# Side-chain swaps in a minibinder against 3-dehydroquinate dehydratase

The binder covered a surface of 3-dehydroquinate dehydratase (Terrabacteria group) formed by an exposed strand edge, nearby loops and the C-terminal helix. All structures and outcomes described here were predicted by computation, and none was tested experimentally.

Target sequence: MTRILVLNGPNINILGRRNPGIYGVRTLDEVNRAISEKADTLGVDVSFYQSNLEGELIDRIQQSWGNIDGIVVNPGALTHYGYSLKDALIDAAVPVIEVHLGNIHAREEWRRHSVVADIARGQIAGFGWRSYTSAIEIIAGIIEEESFL

Starting binder, 83 residues: DVLDKVERFIIPAALFLFRLGFNIRSVSARPEDESTLLVEVVAPPNEEFRRYVEDYAASSPEVLRLEEEREGDRMIYRLYFRR

Modelled complex:
Amino acid sequence: MTRILVLNGPNINILGRRNPGIYGVRTLDEVNRAISEKADTLGVDVSFYQSNLEGELIDRIQQSWGNIDGIVVNPGALTHYGYSLKDALIDAAVPVIEVHLGNIHAREEWRRHSVVADIARGQIAGFGWRSYTSAIEIIAGIIEEESFL
Amino acid sequence: DVLDKVERFIIPAALFLFRLGFNIRSVSARPEDESTLLVEVVAPPNEEFRRYVEDYAASSPEVLRLEEEREGDRMIYRLYFRR
Repeated sequence: MTRILVLNGPNINILGRRNPGIYGVRTLDEVNRAISEKADTLGVDVSFYQSNLEGELIDRIQQSWGNIDGIVVNPGALTHYGYSLKDALIDAAVPVIEVHLGNIHAREEWRRHSVVADIARGQIAGFGWRSYTSAIEIIAGIIEEESFL
Repeated sequence: DVLDKVERFIIPAALFLFRLGFNIRSVSARPEDESTLLVEVVAPPNEEFRRYVEDYAASSPEVLRLEEEREGDRMIYRLYFRR
């Protein structure tokens, strides 16, 4: 069974209390439930971790070594400066899809640059919680195709 | 509702591009106006993928307009979805 780690960076823990035009009205628990429902229909296993601390995100990735097949990551603001997280994602040696609830390309200039984007299999932004569920389906398809080789 | 239709586009599009040997660079959405959602797909230039996107837009009544722009080694596909 395909095993996906869904990783959320700083401030994602307070979804539902942030600007609903950018982040939607769902809490992180509600988003994770939608992800779990999609994963169940796909026959994939998902685990969730969120931290406001880059080092904790890194530790969680390292703890997953050999036990996951892919990562869906919303790095929060670490998108723009989290080079240590980027290295941890590279070192996990599994497919990575980067997601954002809001459209980082339609905001301030500094928000358009992602340090993770060049090592990810794709970036999905601005679809709200569907950024995650779309990413789960896409990454599951990528993993299946690669396992066939 | 419109986001459901967009999802049904972006998932197959990303996998199609992957099967051609490329990663989709990014897919993003933003409101264009009160009745229109702009979806931008950024991908490496590829004729089979360009045709795939064009065929989707032509056969999908929810897509009001498709624009294509080449920026160096990237293609930008702008799909304007009716909200």

The binder's first helix lay along target F127 and the helical stretch from R130 to E146, while its first strand paired with target Q123 and A125. All swaps were in the binder, and each variant was made from the running best, initially the starting design.

## F18I+S26H+A29Y+R30T

Predicted binding by the F18I+S26H+A29Y+R30T variant trailed that of the running best. Binder H26 reached target H105, and Y29 hydrogen-bonded to the backbone of target G126. However, I18 lost target E145 and E146, T30 only grazed target A106, and a backbone bond shifted from target Q123 to R121. The losses may have outweighed the gains.

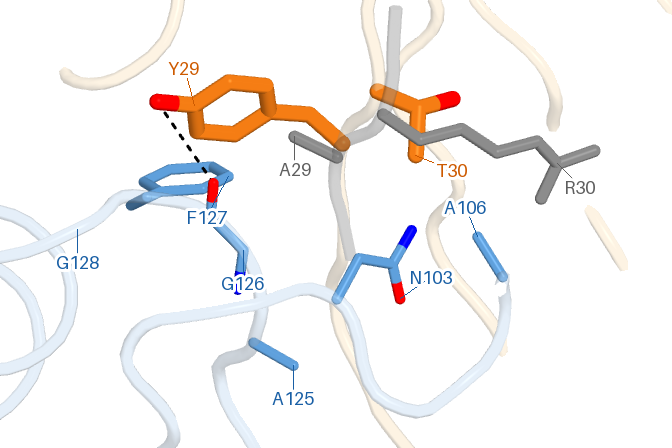
A29Y and R30T near target N103, A106, G126 and F127, with old side chains gray, new ones orange and target residues blue. Each close-up shows one of several predicted models, with close polar atoms joined by dashes; the text goes by what most predictions agree on, which may be fewer bonds.

## A14E+N23Q

The A14E+N23Q variant was expected to bind far more weakly than the running best. It could not be placed reliably. Binder A14 had rested against target I138, probably a poor setting for a larger, charged side chain, although N23Q beside target R121 may have contributed.

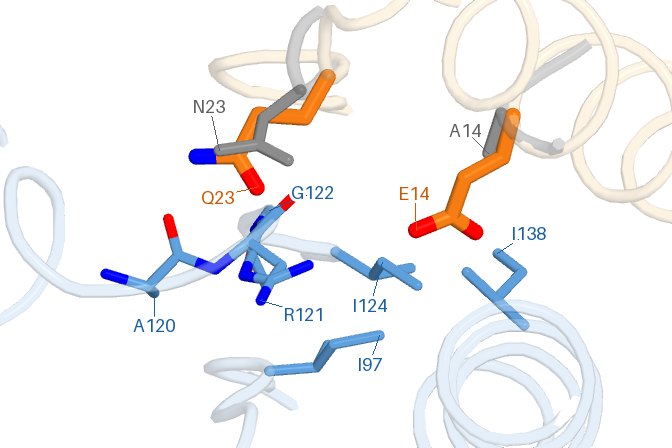
A14E and N23Q laid onto the earlier pose, near target R121 and I138.

## L3F+L15D

L3F+L15D was scored by the prediction as a much worse binder. F3 added contact with target F127. D15 gave up the leucine's contacts with target I138 and G141 and brought a negative charge close to target E145, suggesting both lost packing and repulsion.

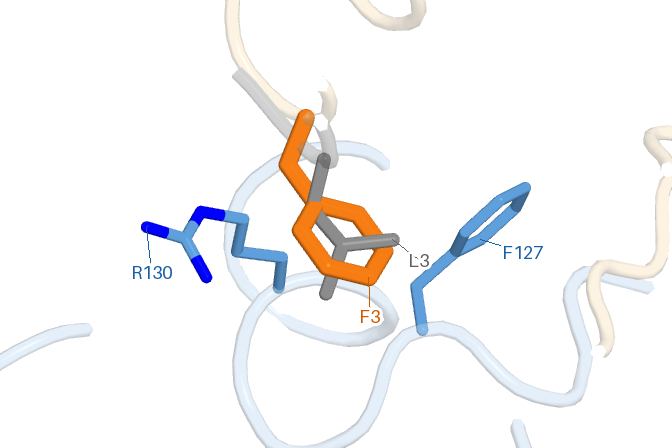
L3F beside target F127 and R130.

## E7D+I11M+F18Y+I24V

After E7D+I11M+F18Y+I24V, the binder was predicted to bind far more loosely. No dependable pose emerged. The helix residues replaced had contacted the target helix from R130 to E146, but no single swap could be blamed.

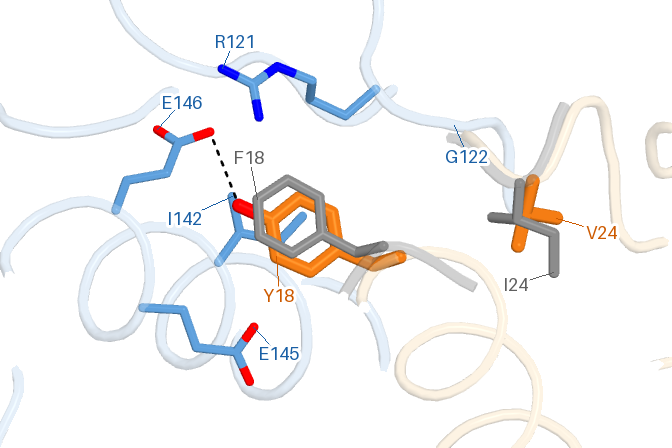
F18Y and I24V near target R121, I142, E145 and E146.

## N23D+I24M

N23D+I24M appeared to have no effect on modelled binding. D23 formed a salt bridge with target R121, while M24, like the isoleucine, only brushed the target. Water may have offset the value of the new charge pair. Neither swap was kept.

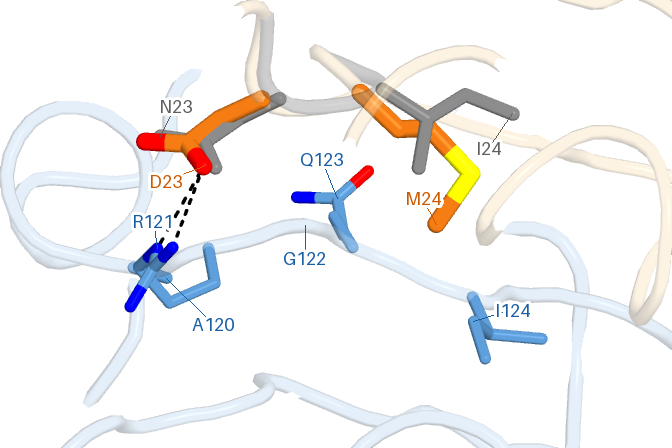
N23D and I24M near target R121, G122, Q123 and I124.

## V6Y+E7D

Predicted binding by the V6Y+E7D variant fell far below that of the running best. Y6 still met target F127. The shorter D7 kept a hydrogen bond to target S134 but lost T133 and R130. Either reduced reach or the tyrosine's bulk could have been responsible.

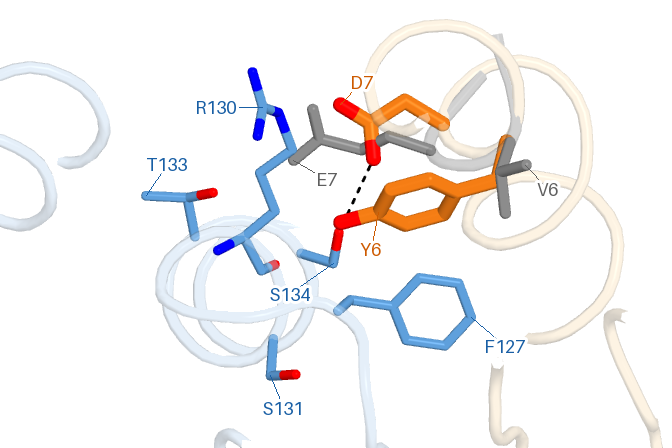
V6Y and E7D near target F127, R130, T133 and S134.

## L3I+E7D

The L3I+E7D variant was expected to bind more weakly than the running best. I3 gained target F127, D7 again held only target S134, and binder L15 lost target I138. The repeated decline cast suspicion on aspartate at position 7, though it was never tried alone.

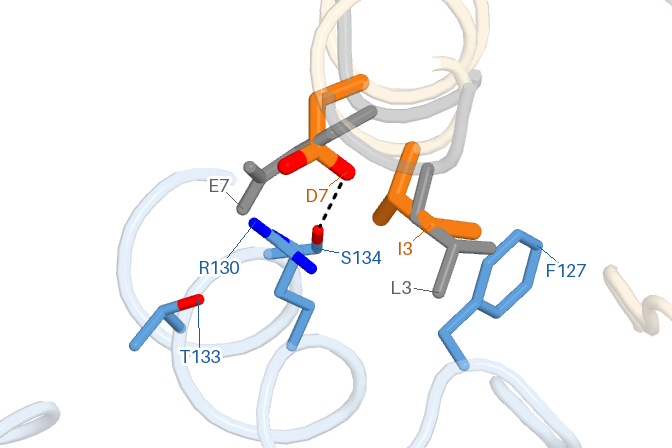
L3I and E7D near target F127, R130, T133 and S134.

## L3W+I11Y+I24T+S26N

L3W+I11Y+I24T+S26N yielded a much worse binder in the model. Its placement was uncertain. Binder I11 had nestled among target S134, E137 and I138, where a tyrosine may not have fitted, but the other swaps could also have mattered.

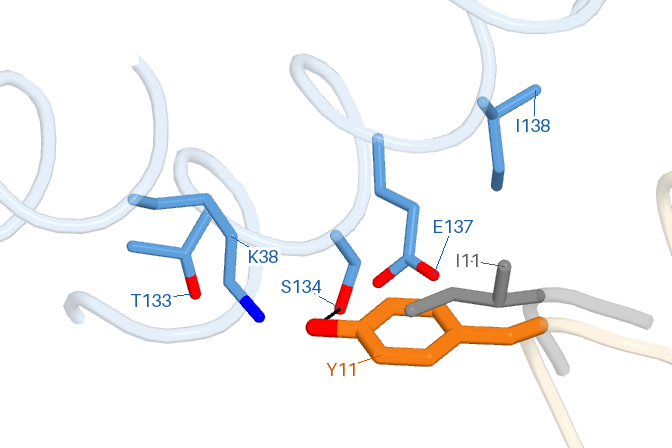
I11Y near target S134, E137 and I138.

## L15V+F18N

After L15V+F18N, the binder was predicted to hold far more loosely. V15 scarcely reached target I138 and G141, and N18 retained only target I142. Shortening both side chains probably left this hydrophobic part of the target helix poorly covered.

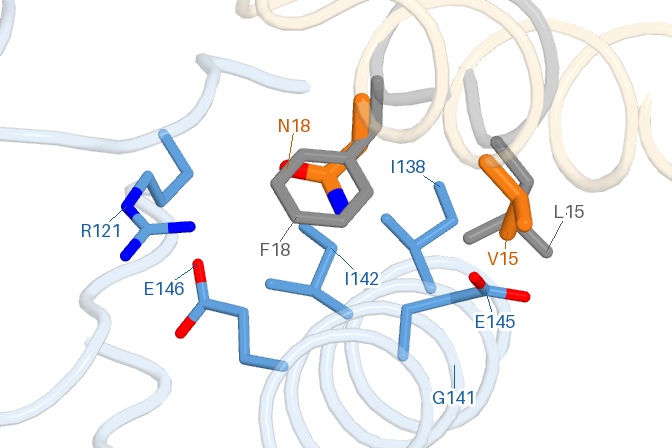
L15V and F18N near target I138, G141, I142 and E145.

## V6I+F18L+S26G+R30K

V6I+F18L+S26G+R30K appeared to impair modelled binding severely. I6 preserved contact with target F127, but L18 lost target E145 and E146, and K30 approached the like-charged target R107. G26 nearly lost target Q123, as did the backbone of binder R25, whose hydrogen bond to it broke. The flexible glycine may have loosened the strand.

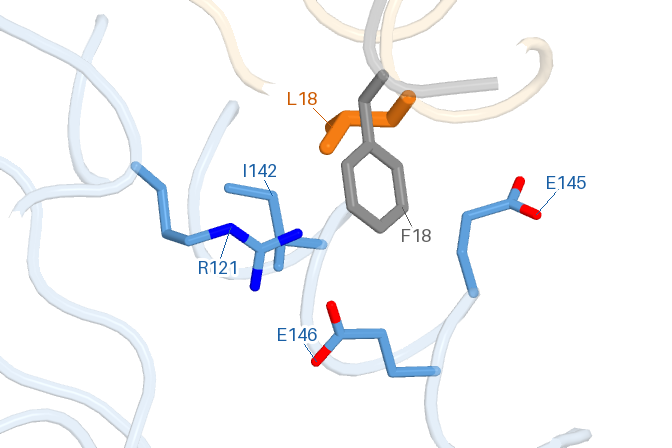
F18L near target I142, E145 and E146.

## F18V+A29V

Predicted binding by the F18V+A29V variant resembled that of the running best, which was retained. V18 contacted target I142 and E145, so a ring was apparently dispensable there. V29 kept target A125 and F127 but lost the bond to N103. Binder L3 and E7 gained target F127, while E7 lost its hydrogen bonds to target T133 and S134, suggesting that these were not essential.

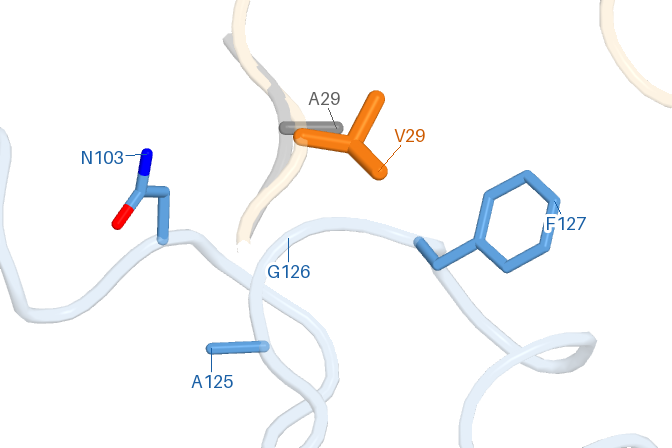
A29V near target N103, A125 and F127.

## I24M+A29V

The I24M+A29V variant was expected to bind more strongly than the running best. M24 formed a backbone hydrogen bond with target R121, and V29, a good strand former, held target A125 and F127. Binder L3 and E7 again gained F127, while binder V27 lost it. Each swap had already appeared in a neutral variant, and the contacts did not clearly explain the gain. Both were carried forward.

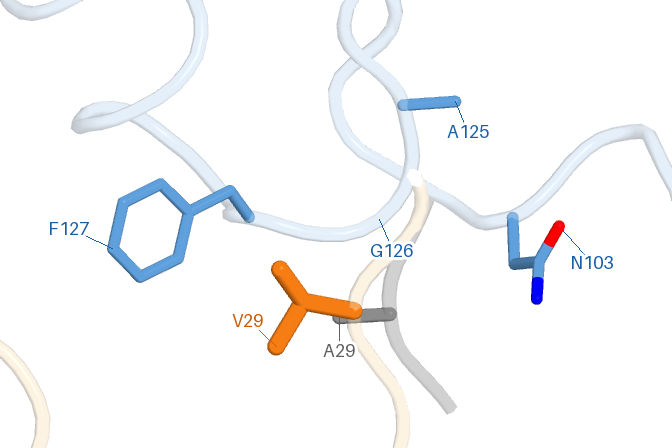
A29V beside target A125, G126 and F127.

## D1R+E7R+F18E+N23I

D1R+E7R+F18E+N23I gave a far worse predicted binder. No reliable pose was found. In the earlier arrangement, R7 would have lain near target R130 and E18 near target E145 and E146, so repulsion at both ends of the helix was plausible.

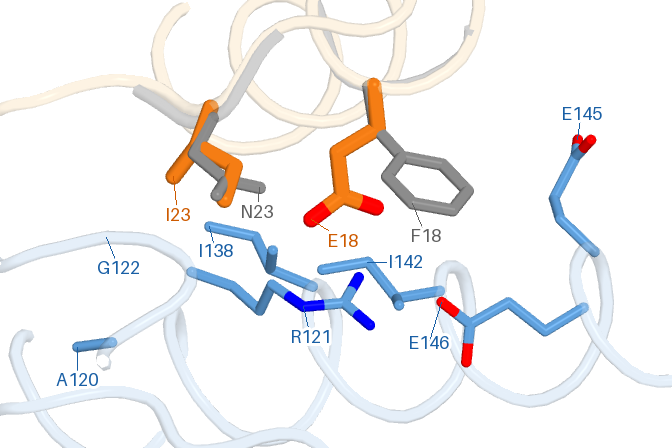
F18E and N23I laid onto the earlier pose, near target R121, I142, E145 and E146.

## F18H+V27A+S28I+R30E

After F18H+V27A+S28I+R30E, the binder was predicted to bind more tightly. I28 lay against target N103 and H105, and E30 hydrogen-bonded to N103, where serine and arginine had made only glancing contact. A27 preserved the strand pairing, and H18 retained target I142 and E146, although binder M24 lost its bond to target R121. Better coverage around N103 may explain the gain, but no swap was isolated. All four were carried forward.

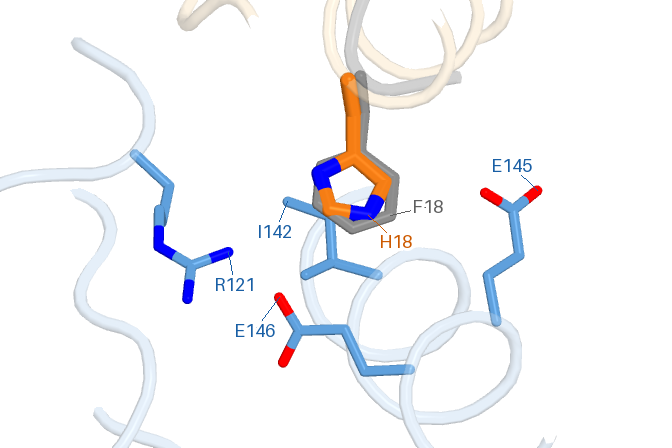
F18H near target I142, E145 and E146.

## I11R+H18F

I11R+H18F appeared to impair modelled binding greatly. The variant lacked a trustworthy pose. Phenylalanine at 18 had been accommodated earlier, so the likelier cause was the long, charged R11 replacing an isoleucine seated against target S134, E137 and I138.

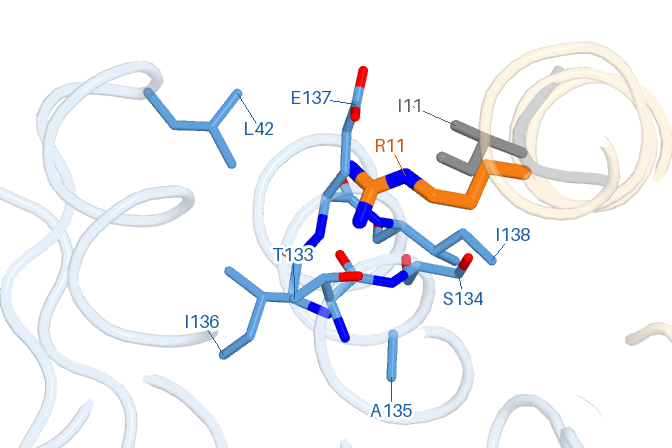
I11R laid onto the earlier pose, near target S134, E137 and I138.

## V6G+M24G

Predicted binding by the V6G+M24G variant was far weaker than that of the running best. G6 almost lost target F127, while position 24 remained marginal. Binder V29 lost its backbone bond to target A125 and binder R8 its salt bridge to target E137, despite gains at binder E7 and S26. The glycines may have uncovered F127 and made the binder more flexible.

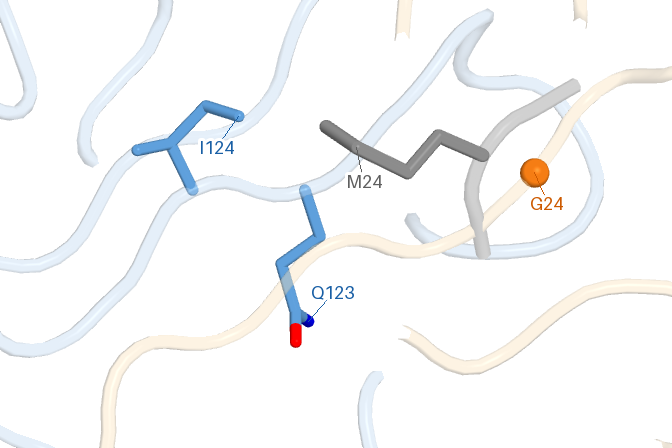
M24G near target Q123 and I124.

## L3H+V6I

The L3H+V6I variant was expected to bind on par with the running best. H3 still contacted target F127 and R130, and I6 still met F127, so similar coverage presumably sufficed. Neither swap was kept.

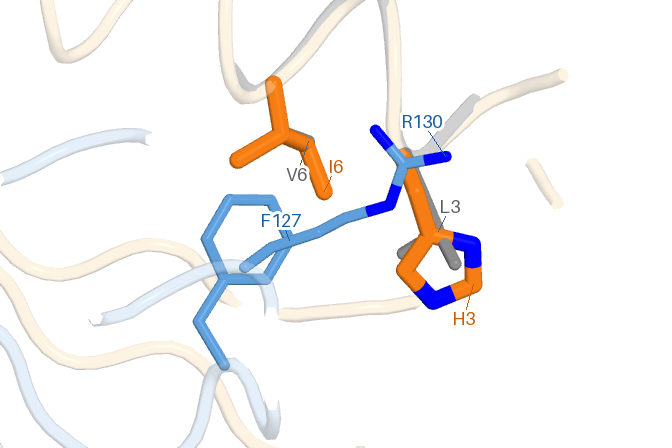
L3H and V6I beside target F127 and R130.

## Final design and target preferences

The best design overall combined I24M+A29V with F18H+V27A+S28I+R30E. It had a confidently modelled interface and was predicted to bind better than the starting design.

Final sequence: DVLDKVERFIIPAALFLHRLGFNMRSAIVEPEDESTLLVEVVAPPNEEFRRYVEDYAASSPEVLRLEEEREGDRMIYRLYFRR

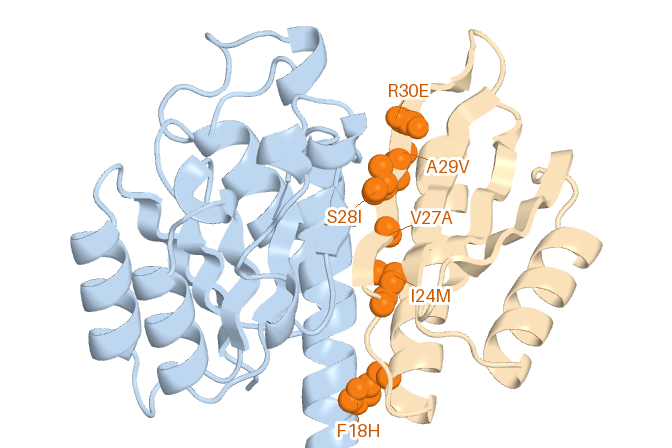
The final complex, with the target pale blue, the binder pale orange and side chains differing from the start as orange spheres.

The predictions favored hydrophobic coverage of target F127 by binder L3, V6, I10 and V29, with histidine tolerated at 3 and isoleucine at 6. They also favored a small A14 and aliphatic I11 and L15 around target I138. Position 18, against target I142, accommodated phenylalanine, valine or histidine. At the margins, binder D1 and D4 paired with target R130, R8 with target E137, and R19 with target E145.

Along the strand, the favored arrangement kept backbone bonds from binder positions 27 and 29 to target Q123 and A125, with a hydrophobic I28 and a hydrogen-bonding E30 near target N103.

Although no swap was tested alone, the predictions argued against charges at binder positions 11, 14 and 15, acids facing target E145, and aspartate or arginine in place of E7. Tyrosine at 6 or 11 and glycine at 6, 24 or 26 also appeared only in variants predicted to bind far worse.